# Reshaping a Nanobody Paratope Against a Nucleotidyltransferase Domain Protein

## The starting design and how it sat

The target was a nucleotidyltransferase domain-containing protein from Thermodesulfobacteriaceae, a family of bacteria. The binder was a nanobody, a single antibody domain that contacts its target mainly through three loops, CDR1, CDR2 and CDR3. Residues are numbered sequentially along each chain, not by an antibody scheme.

Target sequence: MPVKTGLAEKRKIYLKKNLEKLLPRFEKLNPEKVILFGSLAKGNIHKESDIDLIIIVKDIPSKFLQRLEKVYNILDPDFSVDILVYTPEEIEKMKEKNPFIKKALEEGIVLYERKS

Starting design: QVQLVESGGGLVQPGGSLRLSCAASGFTFRLYMFNWYRQVPGQGLEWVTSIYNHHMTMYADSVKGRFTVSRDNPKSTVSLQMNSLKPEDTGVYYCMAMSPSPDGDEHWGQGTQVTVSS

Co-folded model of the target and the binder:
């Protein structure tokens, strides 16, 4: 009997390939940290899974939608990616008050971290 | 005026299902993340699930696999499908809207009672 294959495995390969395209672009944002979370980070991929990122960066616009626009313009992805952007101070507040963010940080994978 | 109105609660036997709804008005719905919390009598609020406007979802371990949260941006509603209900799911369920901005406001509904009992 042949090995079972499906849309979830194809989706996983697709998402990992696209994530590799983003990795060299993160430095353009000058971020403190980039965290992958959600189904790709947990390895529980289905056909509707996306790349989910939390990006922590010091110098960003105060308006939340304006910061998203700036980040999307710099990363310039040609595929679907969901992004949340916070400053270091903001992410500390959010993980205390927002259970979604707390869980995402606990389960996430650090893709990039400033060393010094 | 910001309003969140929960509905769909009721009495159900163990193993049954309920679908809660949260109707939102008075703010730009698509820009907010939504949470479901529940309060068990004599205890504090327990986070149940969250959904962001890109269908990003998170669940408390106690409900994972049994509950499904969804949102309908054109209708400005959030739904919670609760399957395989247990007596410990009994409580008042609250919808909460939160701006993804850390300085943004929180908005709470009035709650809807869910009772799981024989």
């Amino acid at each position: 009997m042949p090995v079972k294959t499906g849309l979830a495995e194809k989706r996983k390969i697709y998402l990992k390939k696209n994530l590799e395209k983003l990795l060299p672009r993160f430095e353009k944002l000058n971020p403190e940290k980039v965290i992958l979370f959600g189904s790709l980070a947990k390895g529980n991929i289905h056909k509707e899974s996306d790349i989910d990122l939390i990006i922590i960066v010091k110098d960003i616009p105060s308006k939340f939608l304006q910061r998203l626009e700036k980040v999307y313009n710099i990363l310039d992805p040609d595929f679907s990616v969901d992004i949340l952007v916070y400053t270091p101070e903001e992410i500390e507040k959010m993980k205390e008050k927002n259970p979604f963010i707390k869980k995402a940080l606990e389960e996430g994978i650090v893709l990039y971290e400033r060393k010094s | 005026q910001v309003q969140l109105v929960e509905s769909g609660g009721g009495l159900v036997q163990p193993g049954g299902s309920l679908r809660l709804s949260c109707a939102a008005s008075g703010f730009t719905f698509r820009l907010y993340m939504f949470n479901w919390y529940r309060q068990v009598p004599g205890q504090g609020l327990e986070w149940v699930t969250s959904i962001y406007n890109h269908h990003m979802t998170m669940y408390a371990d106690s409900v994972k696999g049994r509950f499904t949260v969804s949102r309908d941006n054109p209708k400005s509603t959030v739904s919670l499908q609760m399957n395989s209900l247990k007596p410990e799911d009994t409580g008042v369920y609250y919808c909460m809207a939160m701006s993804p901005s850390p300085d943004g406001d929180e908005h709470w509904g009035q709650g809807t009672q869910v009772t799981v009992s024989s």

All structures and outcomes here were computed by a model that judged each interface; nothing was measured in the laboratory.

In the starting model, CDR2 and CDR3 did most of the work. The binder's Met56, in CDR2, sat among the target's Phe37, Asp52, Asp82, Leu84 and Phe100. Its neighbor Met58 touched Phe37, Phe100, Lys103 and Ala104, while Ser50 lay against Phe100 and Tyr52 against Leu84. From CDR3, the binder's Pro100 met the target's Phe64 and made a backbone hydrogen bond to Tyr86. Pro102 rested on Tyr86, Glu90 and Met94 and made a backbone hydrogen bond to Lys97. Met98 lay against Asn98, and Asp103 formed a salt bridge with Lys93.

The framework contributed too. The binder's Trp47 covered the target's Pro99 and Lys103, and Asp61 paired with Lys103. Binder Lys64, however, sat close to target Lys42 and Lys103, all three positively charged.

The target surface was therefore mixed: a greasy center around Phe100, with lysines on one side and acidic residues on another. Each design below was compared with the parent, meaning the best design so far.

## Met33→Val in CDR1

The design with Met33→Val ranked far lower than the parent, with predicted binding much reduced. In the parent, Met33 made only a slight contact with the target's Asn98. With valine, the model found no placement it could trust, so there were no new contacts to read. Valine is shorter and bulkier near the backbone than methionine, but so light a contact does not explain so large a drop. The starting design remained the parent.

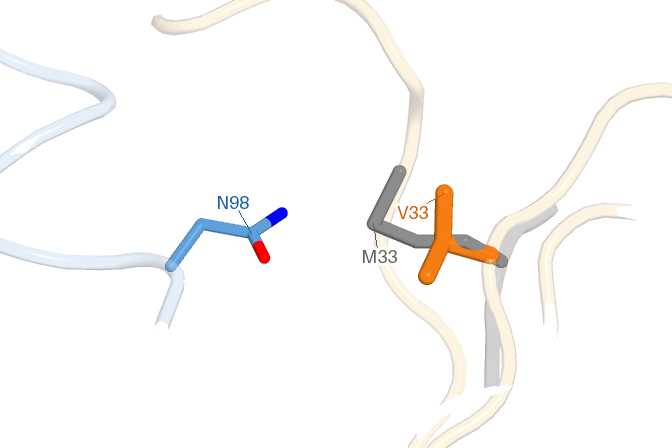
Met33→Val, with the old side chain in gray, the new one in orange and the target's Asn98 in blue. Each close-up shows one of several predicted models, with close polar atoms joined by dashes; the text goes by what most predictions agree on, which may be fewer bonds.

## Pro102→Lys in CDR3

With Pro102→Lys, predicted binding was again much reduced, and the parent stayed as it was. Pro102 had rested on the target's Tyr86, Glu90 and Met94, with a backbone hydrogen bond to Lys97. The lysine design gave no reliable pose. A likely reason is charge: the mutation put a positive side chain into a site that already held target Lys93 and Lys97.

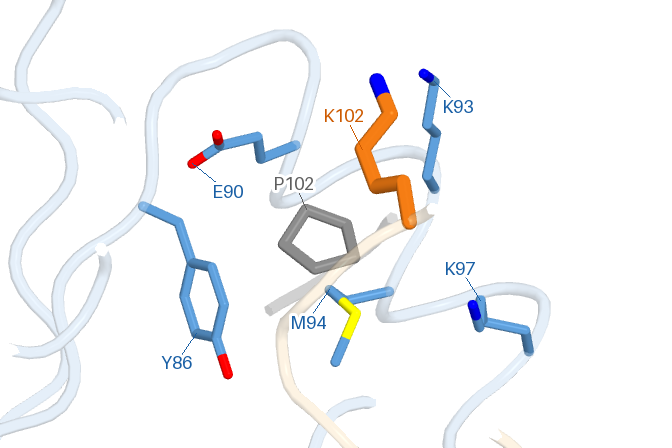
Pro102→Lys, laid onto the earlier design's pose, with the target's Tyr86, Glu90, Lys93, Met94 and Lys97.

## Met98→Glu in CDR3

Predicted binding was essentially unchanged by Met98→Glu, and the mutation was not carried forward. The parent's Met98 lay against the target's Asn98; the glutamate formed a hydrogen bond to that same residue. Nearby, the binder's Met56 gained Ile83 and lost Asp52, while Pro102 gained Lys93 and lost Tyr86. One polar contact seems to have stood in for one nonpolar contact, with little net effect.

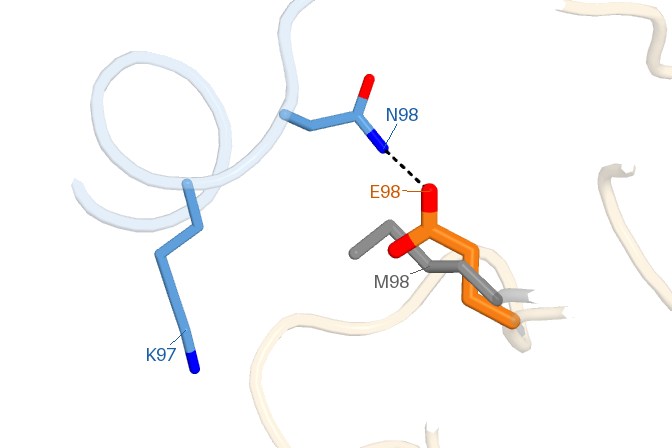
Met98→Glu, with the target's Lys97 and Asn98.

## Asn53→Arg in CDR2

Asn53→Arg ranked higher than the parent, a plain improvement in predicted binding, and it became part of the new parent. Asn53 had no steady contact with the target. Arg53 reached only lightly toward Asp82, but its positive charge suits that acidic residue, which probably helped.

Other contacts changed as well. The binder's Tyr52 now also touched the target's Phe100, Pro102 touched Phe64, and Lys64 no longer crowded Lys42. The gain cannot be assigned to the arginine's own contact alone.

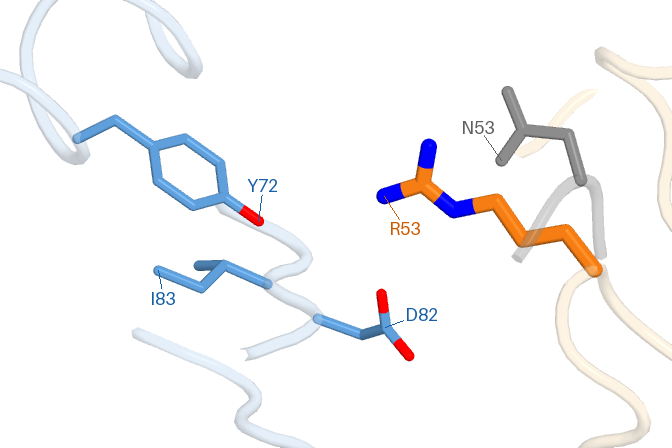
Asn53→Arg, with the target's Tyr72, Asp82 and Ile83.

## Met33→Leu in CDR1

Tested on the Arg53 parent, Met33→Leu ranked lower, and the parent was kept. In this parent, Met33 lay against the target's Phe100 and Ile101. Leucine kept Phe100 but lost Ile101, and the binder's Pro102 lost its contact with Phe64. Leucine is also nonpolar, so greasiness alone was not enough; methionine's longer, more flexible chain may have fitted better.

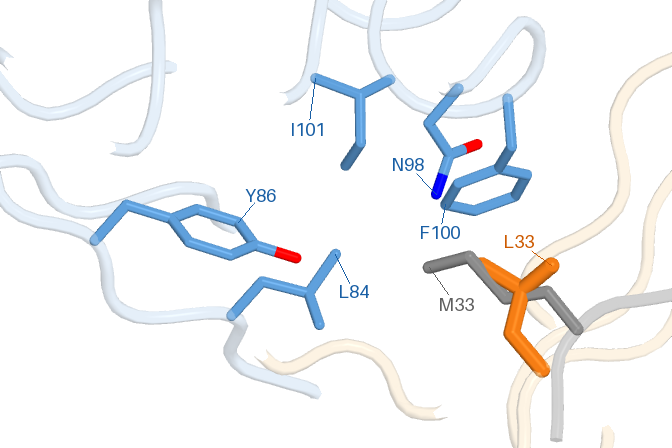
Met33→Leu, with the target's Leu84, Tyr86, Asn98, Phe100 and Ile101.

## Tyr52→Arg in CDR2

Predicted binding was reduced by Tyr52→Arg, and the parent did not change. Tyr52 had rested on the target's Leu84 and Phe100. Arg52 kept both and added salt bridges with Asp52 and Asp82, which looks like a gain on paper.

The whole pose shifted, however. The binder's Trp47 lost Pro99, Met58 lost Ala104, and Met98 lost Asn98. The new charge pairs probably did not repay those losses elsewhere.

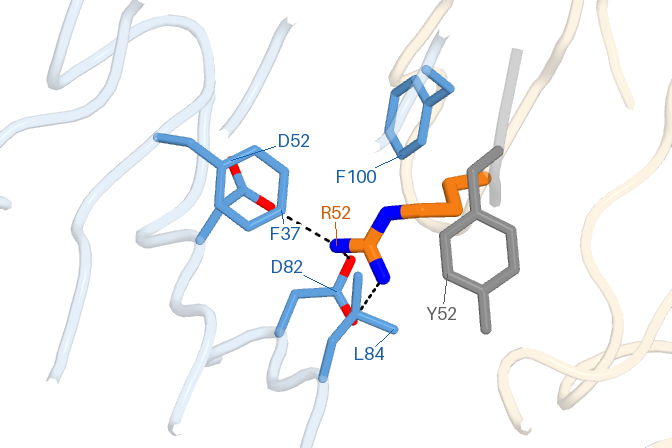
Tyr52→Arg, with the target's Phe37, Asp52, Asp82, Leu84 and Phe100.

## Met58→Tyr in CDR2

The design with Met58→Tyr ranked higher than its parent, and the mutation was carried forward alongside Arg53. Met58 had touched the target's Phe100, Lys103 and Ala104. Tyr58 kept all three and added Lys42 and Glu107, while the neighboring Thr57 gained a backbone hydrogen bond to Lys42.

Tyrosine is large and aromatic, with a polar hydroxyl group. That mix plausibly suits a patch where a phenylalanine and an alanine lie beside charged residues.

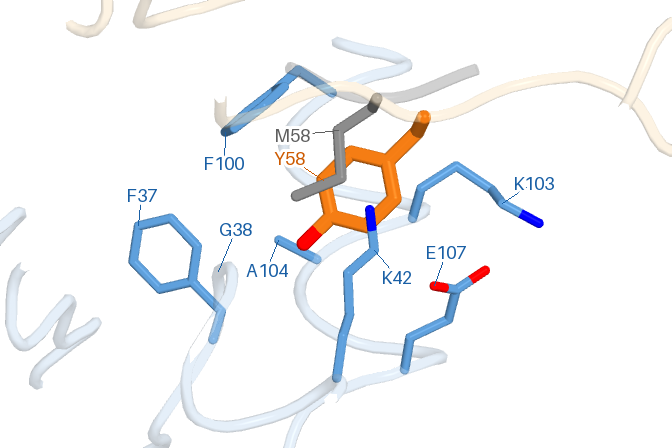
Met58→Tyr, with the target's Phe37, Gly38, Lys42, Phe100, Lys103, Ala104 and Glu107.

## Tyr58→Val in CDR2

Replacing the new tyrosine by Tyr58→Val reduced predicted binding, and tyrosine was retained. Valine still touched the target's Phe100 and Lys103 but lost Lys42, Ala104 and Glu107. Binder Lys64 also came close to target Lys103, putting two positive charges near each other.

Farther away, the binder's Asn35 lost Pro99, Met98 lost Lys97, and Gly104 lost its backbone hydrogen bond to Lys97. Valine was probably too small to cover the patch.

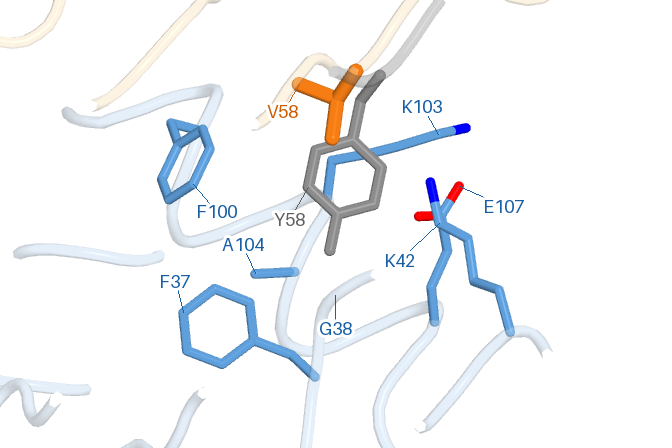
Tyr58→Val, with the target's Phe37, Gly38, Lys42, Phe100, Lys103, Ala104 and Glu107.

## Thr57→Glu in CDR2

Thr57→Glu left predicted binding about the same, so the parent stood. Thr57 met the target through a backbone hydrogen bond to Lys42, and Glu57 kept that bond. Since the contact came from the backbone, it is reasonable that changing the side chain mattered little. Glutamate's negative charge near Lys42 brought no clear benefit.

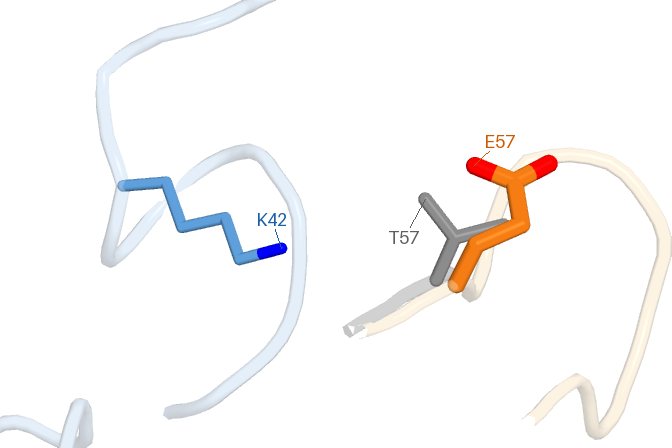
Thr57→Glu, with the target's Lys42.

## Tyr58→Leu in CDR2

The Tyr58→Leu design ranked far lower than the parent and was set aside. Leucine kept the target's Phe100, Lys103 and Ala104 but lost Lys42 and Glu107. The backbone hydrogen bonds from Thr57 to Lys42 and from Gly104 to Lys97 disappeared, as did Met33's contact with Ile101.

There were gains: a hydrogen bond from the binder's His55 to target Asp50, a Met56 contact with Asp82, and a salt bridge between Asp61 and Lys103. They did not make up the difference. Leucine is nonpolar and lacks tyrosine's ring and hydroxyl, which may be why it could not replace it.

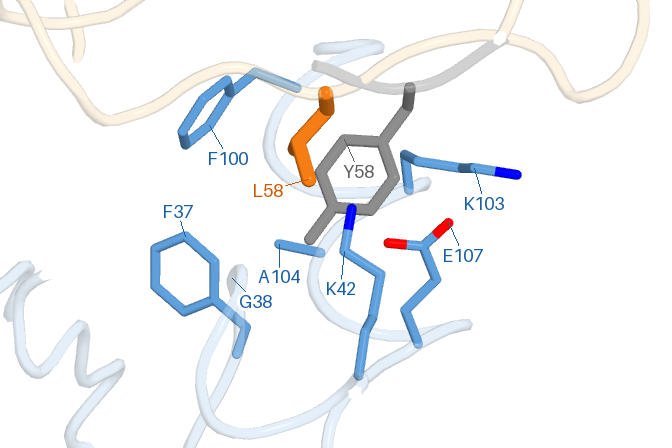
Tyr58→Leu, with the target's Phe37, Gly38, Lys42, Phe100, Lys103, Ala104 and Glu107.

## Tyr58→Arg in CDR2

For Tyr58→Arg, predicted binding was much reduced, and the parent held. The model could not settle on a dependable pose. Arginine is long enough to reach widely, and Glu107 might have welcomed it, but its positive charge would have entered a patch containing target Lys42 and Lys103. Repulsion is a likely cause.

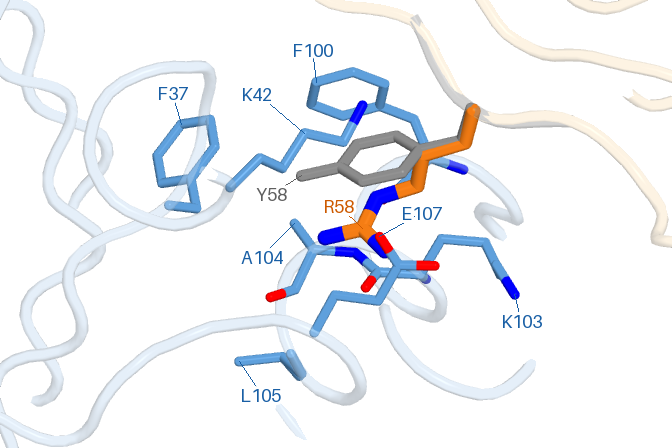
Tyr58→Arg, laid onto the earlier design's pose, with the target's Phe37, Lys42, Phe100, Lys103, Ala104, Leu105 and Glu107.

## Tyr59→Asp in CDR2

Predicted binding did not change appreciably with Tyr59→Asp, and the parent was kept. Although next to Tyr58, Tyr59 made only a marginal contact with the target's Lys103, and so did Asp59. A side chain at the edge of the interface has little to lose, and the opposite charge did not produce a firm salt bridge.

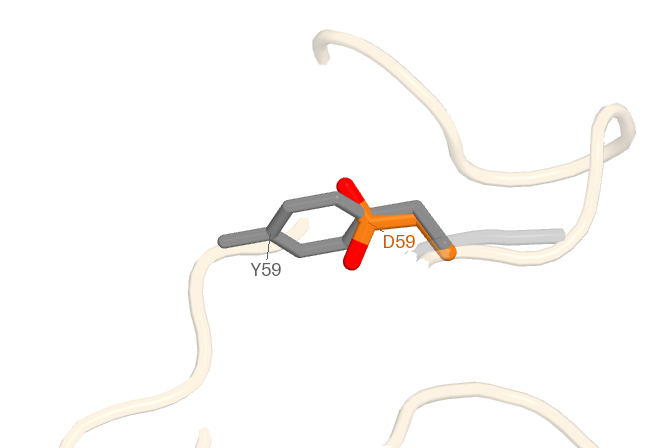
Tyr59→Asp, with no target residue close enough to be drawn.

## Tyr52→Trp in CDR2

Tyr52→Trp ranked about level with the parent, which was not replaced. Tyr52 lay against the target's Leu84 and Phe100; Trp52 kept both and added Phe37 and Asp82. The broader contact brought no predicted gain, and the contacts do not say why. Still, one large aromatic residue could stand in for another here.

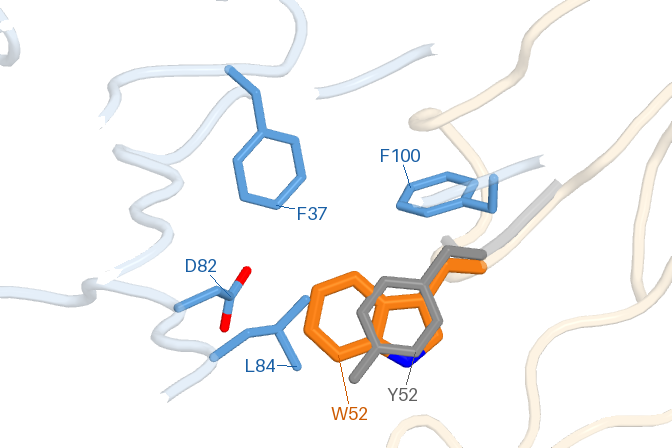
Tyr52→Trp, with the target's Phe37, Asp82, Leu84 and Phe100.

## Tyr58→Asn in CDR2

With Tyr58→Asn, the design ranked far lower, and Tyr58 stayed. Asparagine kept only the target's Lys103, losing Lys42, Phe100, Ala104 and Glu107. Binder Lys64 moved close to Lys103, Asn35 lost Pro99, and Trp47 lost Lys103. A small polar side chain probably offered too little surface to the greasy part of this patch.

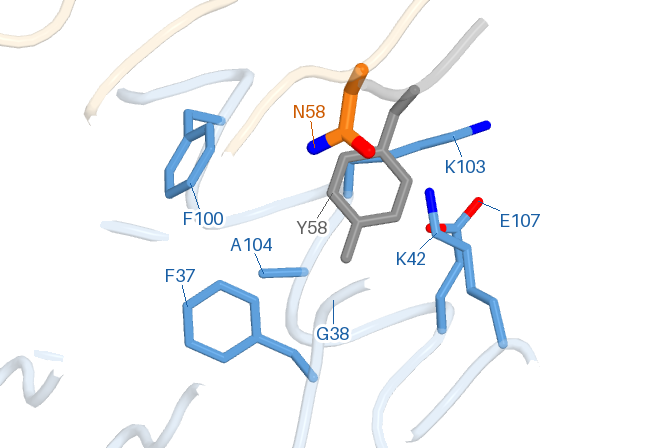
Tyr58→Asn, with the target's Phe37, Gly38, Lys42, Phe100, Lys103, Ala104 and Glu107.

## Asn35→Trp in CDR1

Asn35→Trp gave much reduced predicted binding, and the parent was unchanged. Asn35 had lain against the target's Pro99. With tryptophan, no trustworthy pose emerged. Tryptophan is far larger than asparagine, so the likely problem was a lack of room.

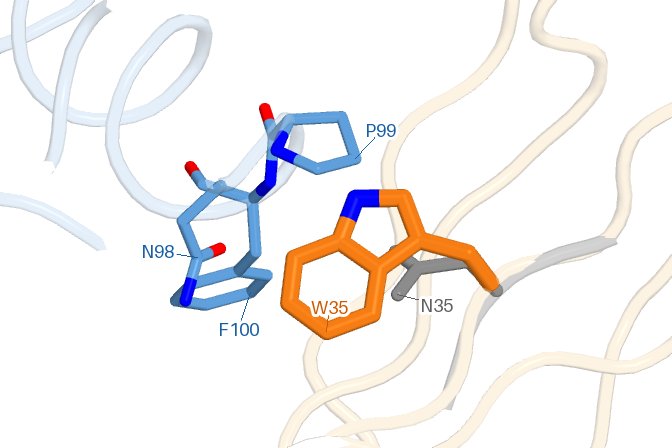
Asn35→Trp, laid onto the earlier design's pose, with the target's Asn98, Pro99 and Phe100.

## Arg53→Phe in CDR2

The Arg53→Phe design fell far below the parent in rank, so arginine was kept. In this parent, Arg53 formed a salt bridge with the target's Asp82. Phe53 still touched Asp82 but, being uncharged, could not form that bridge. The binder's Asn35 also lost Pro99, and Tyr58 lost Lys42. Losing the charge pair probably contributed to the drop.

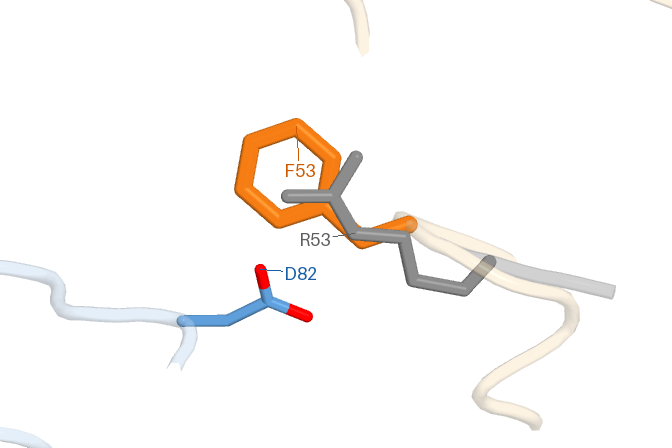
Arg53→Phe, with the target's Asp82.

## Tyr58→His in CDR2

Tyr58→His ranked far lower than the parent, and tyrosine again remained. Histidine kept the target's Phe100, Lys103 and Ala104 and formed a hydrogen bond to Glu107, while the binder's Met56 gained Asp82. The contact with Lys42 was lost. Histidine's smaller ring may cover less of the patch, but the contacts do not fully explain so large a drop.

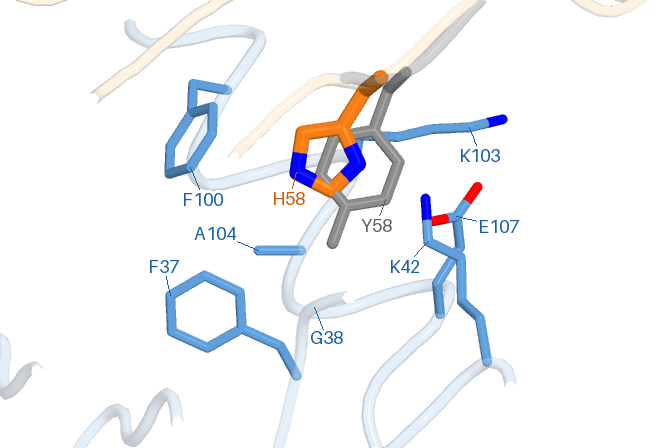
Tyr58→His, with the target's Phe37, Gly38, Lys42, Phe100, Lys103, Ala104 and Glu107.

## The final design

The best design overall was the parent carrying Asn53→Arg and Met58→Tyr. It ranked far higher than the starting design, though the model was only moderately confident in its interface.

Final design: QVQLVESGGGLVQPGGSLRLSCAASGFTFRLYMFNWYRQVPGQGLEWVTSIYRHHMTYYADSVKGRFTVSRDNPKSTVSLQMNSLKPEDTGVYYCMAMSPSPDGDEHWGQGTQVTVSS

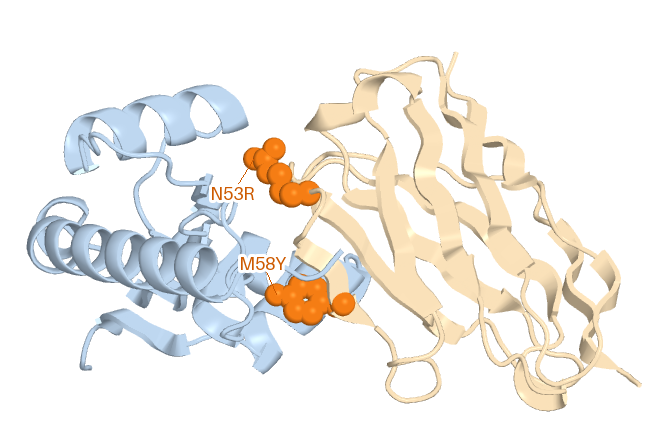
The whole final complex, with the target in pale blue, the binder in pale orange, and the side chains that differ from the start as orange spheres.

## What this target wants from a binder

The predictions favor a large aromatic residue with some polar character at binder position 58. Tyrosine reached the greasy Phe100 and Ala104 as well as the charged Lys42, Lys103 and Glu107. Valine, leucine, asparagine and histidine all lost Lys42, and arginine gave no reliable pose. The number of contacts alone did not predict the size of each drop: valine kept fewer than leucine or histidine, yet fell less.

At position 53, they favor a positive charge facing the target's Asp82. Arginine ranked above both asparagine and phenylalanine, although other contacts shifted in each comparison. At position 52, they favor a broad aromatic side chain against Leu84 and Phe100: tyrosine and tryptophan were about equal, while arginine ranked lower despite its salt bridges.

In CDR1, methionine was favored at position 33 over valine and leucine, and the site around Asn35 did not appear to accept tryptophan. In CDR3, Pro102 was favored over lysine beside target Lys93 and Lys97. Positions 57, 59 and 98 tolerated the single mutation tried at each, so they look like places to adjust other properties, not to seek large gains.

The main things to avoid are added positive charge near the target's lysines, small side chains at position 58, and new contacts bought by shifting the whole pose.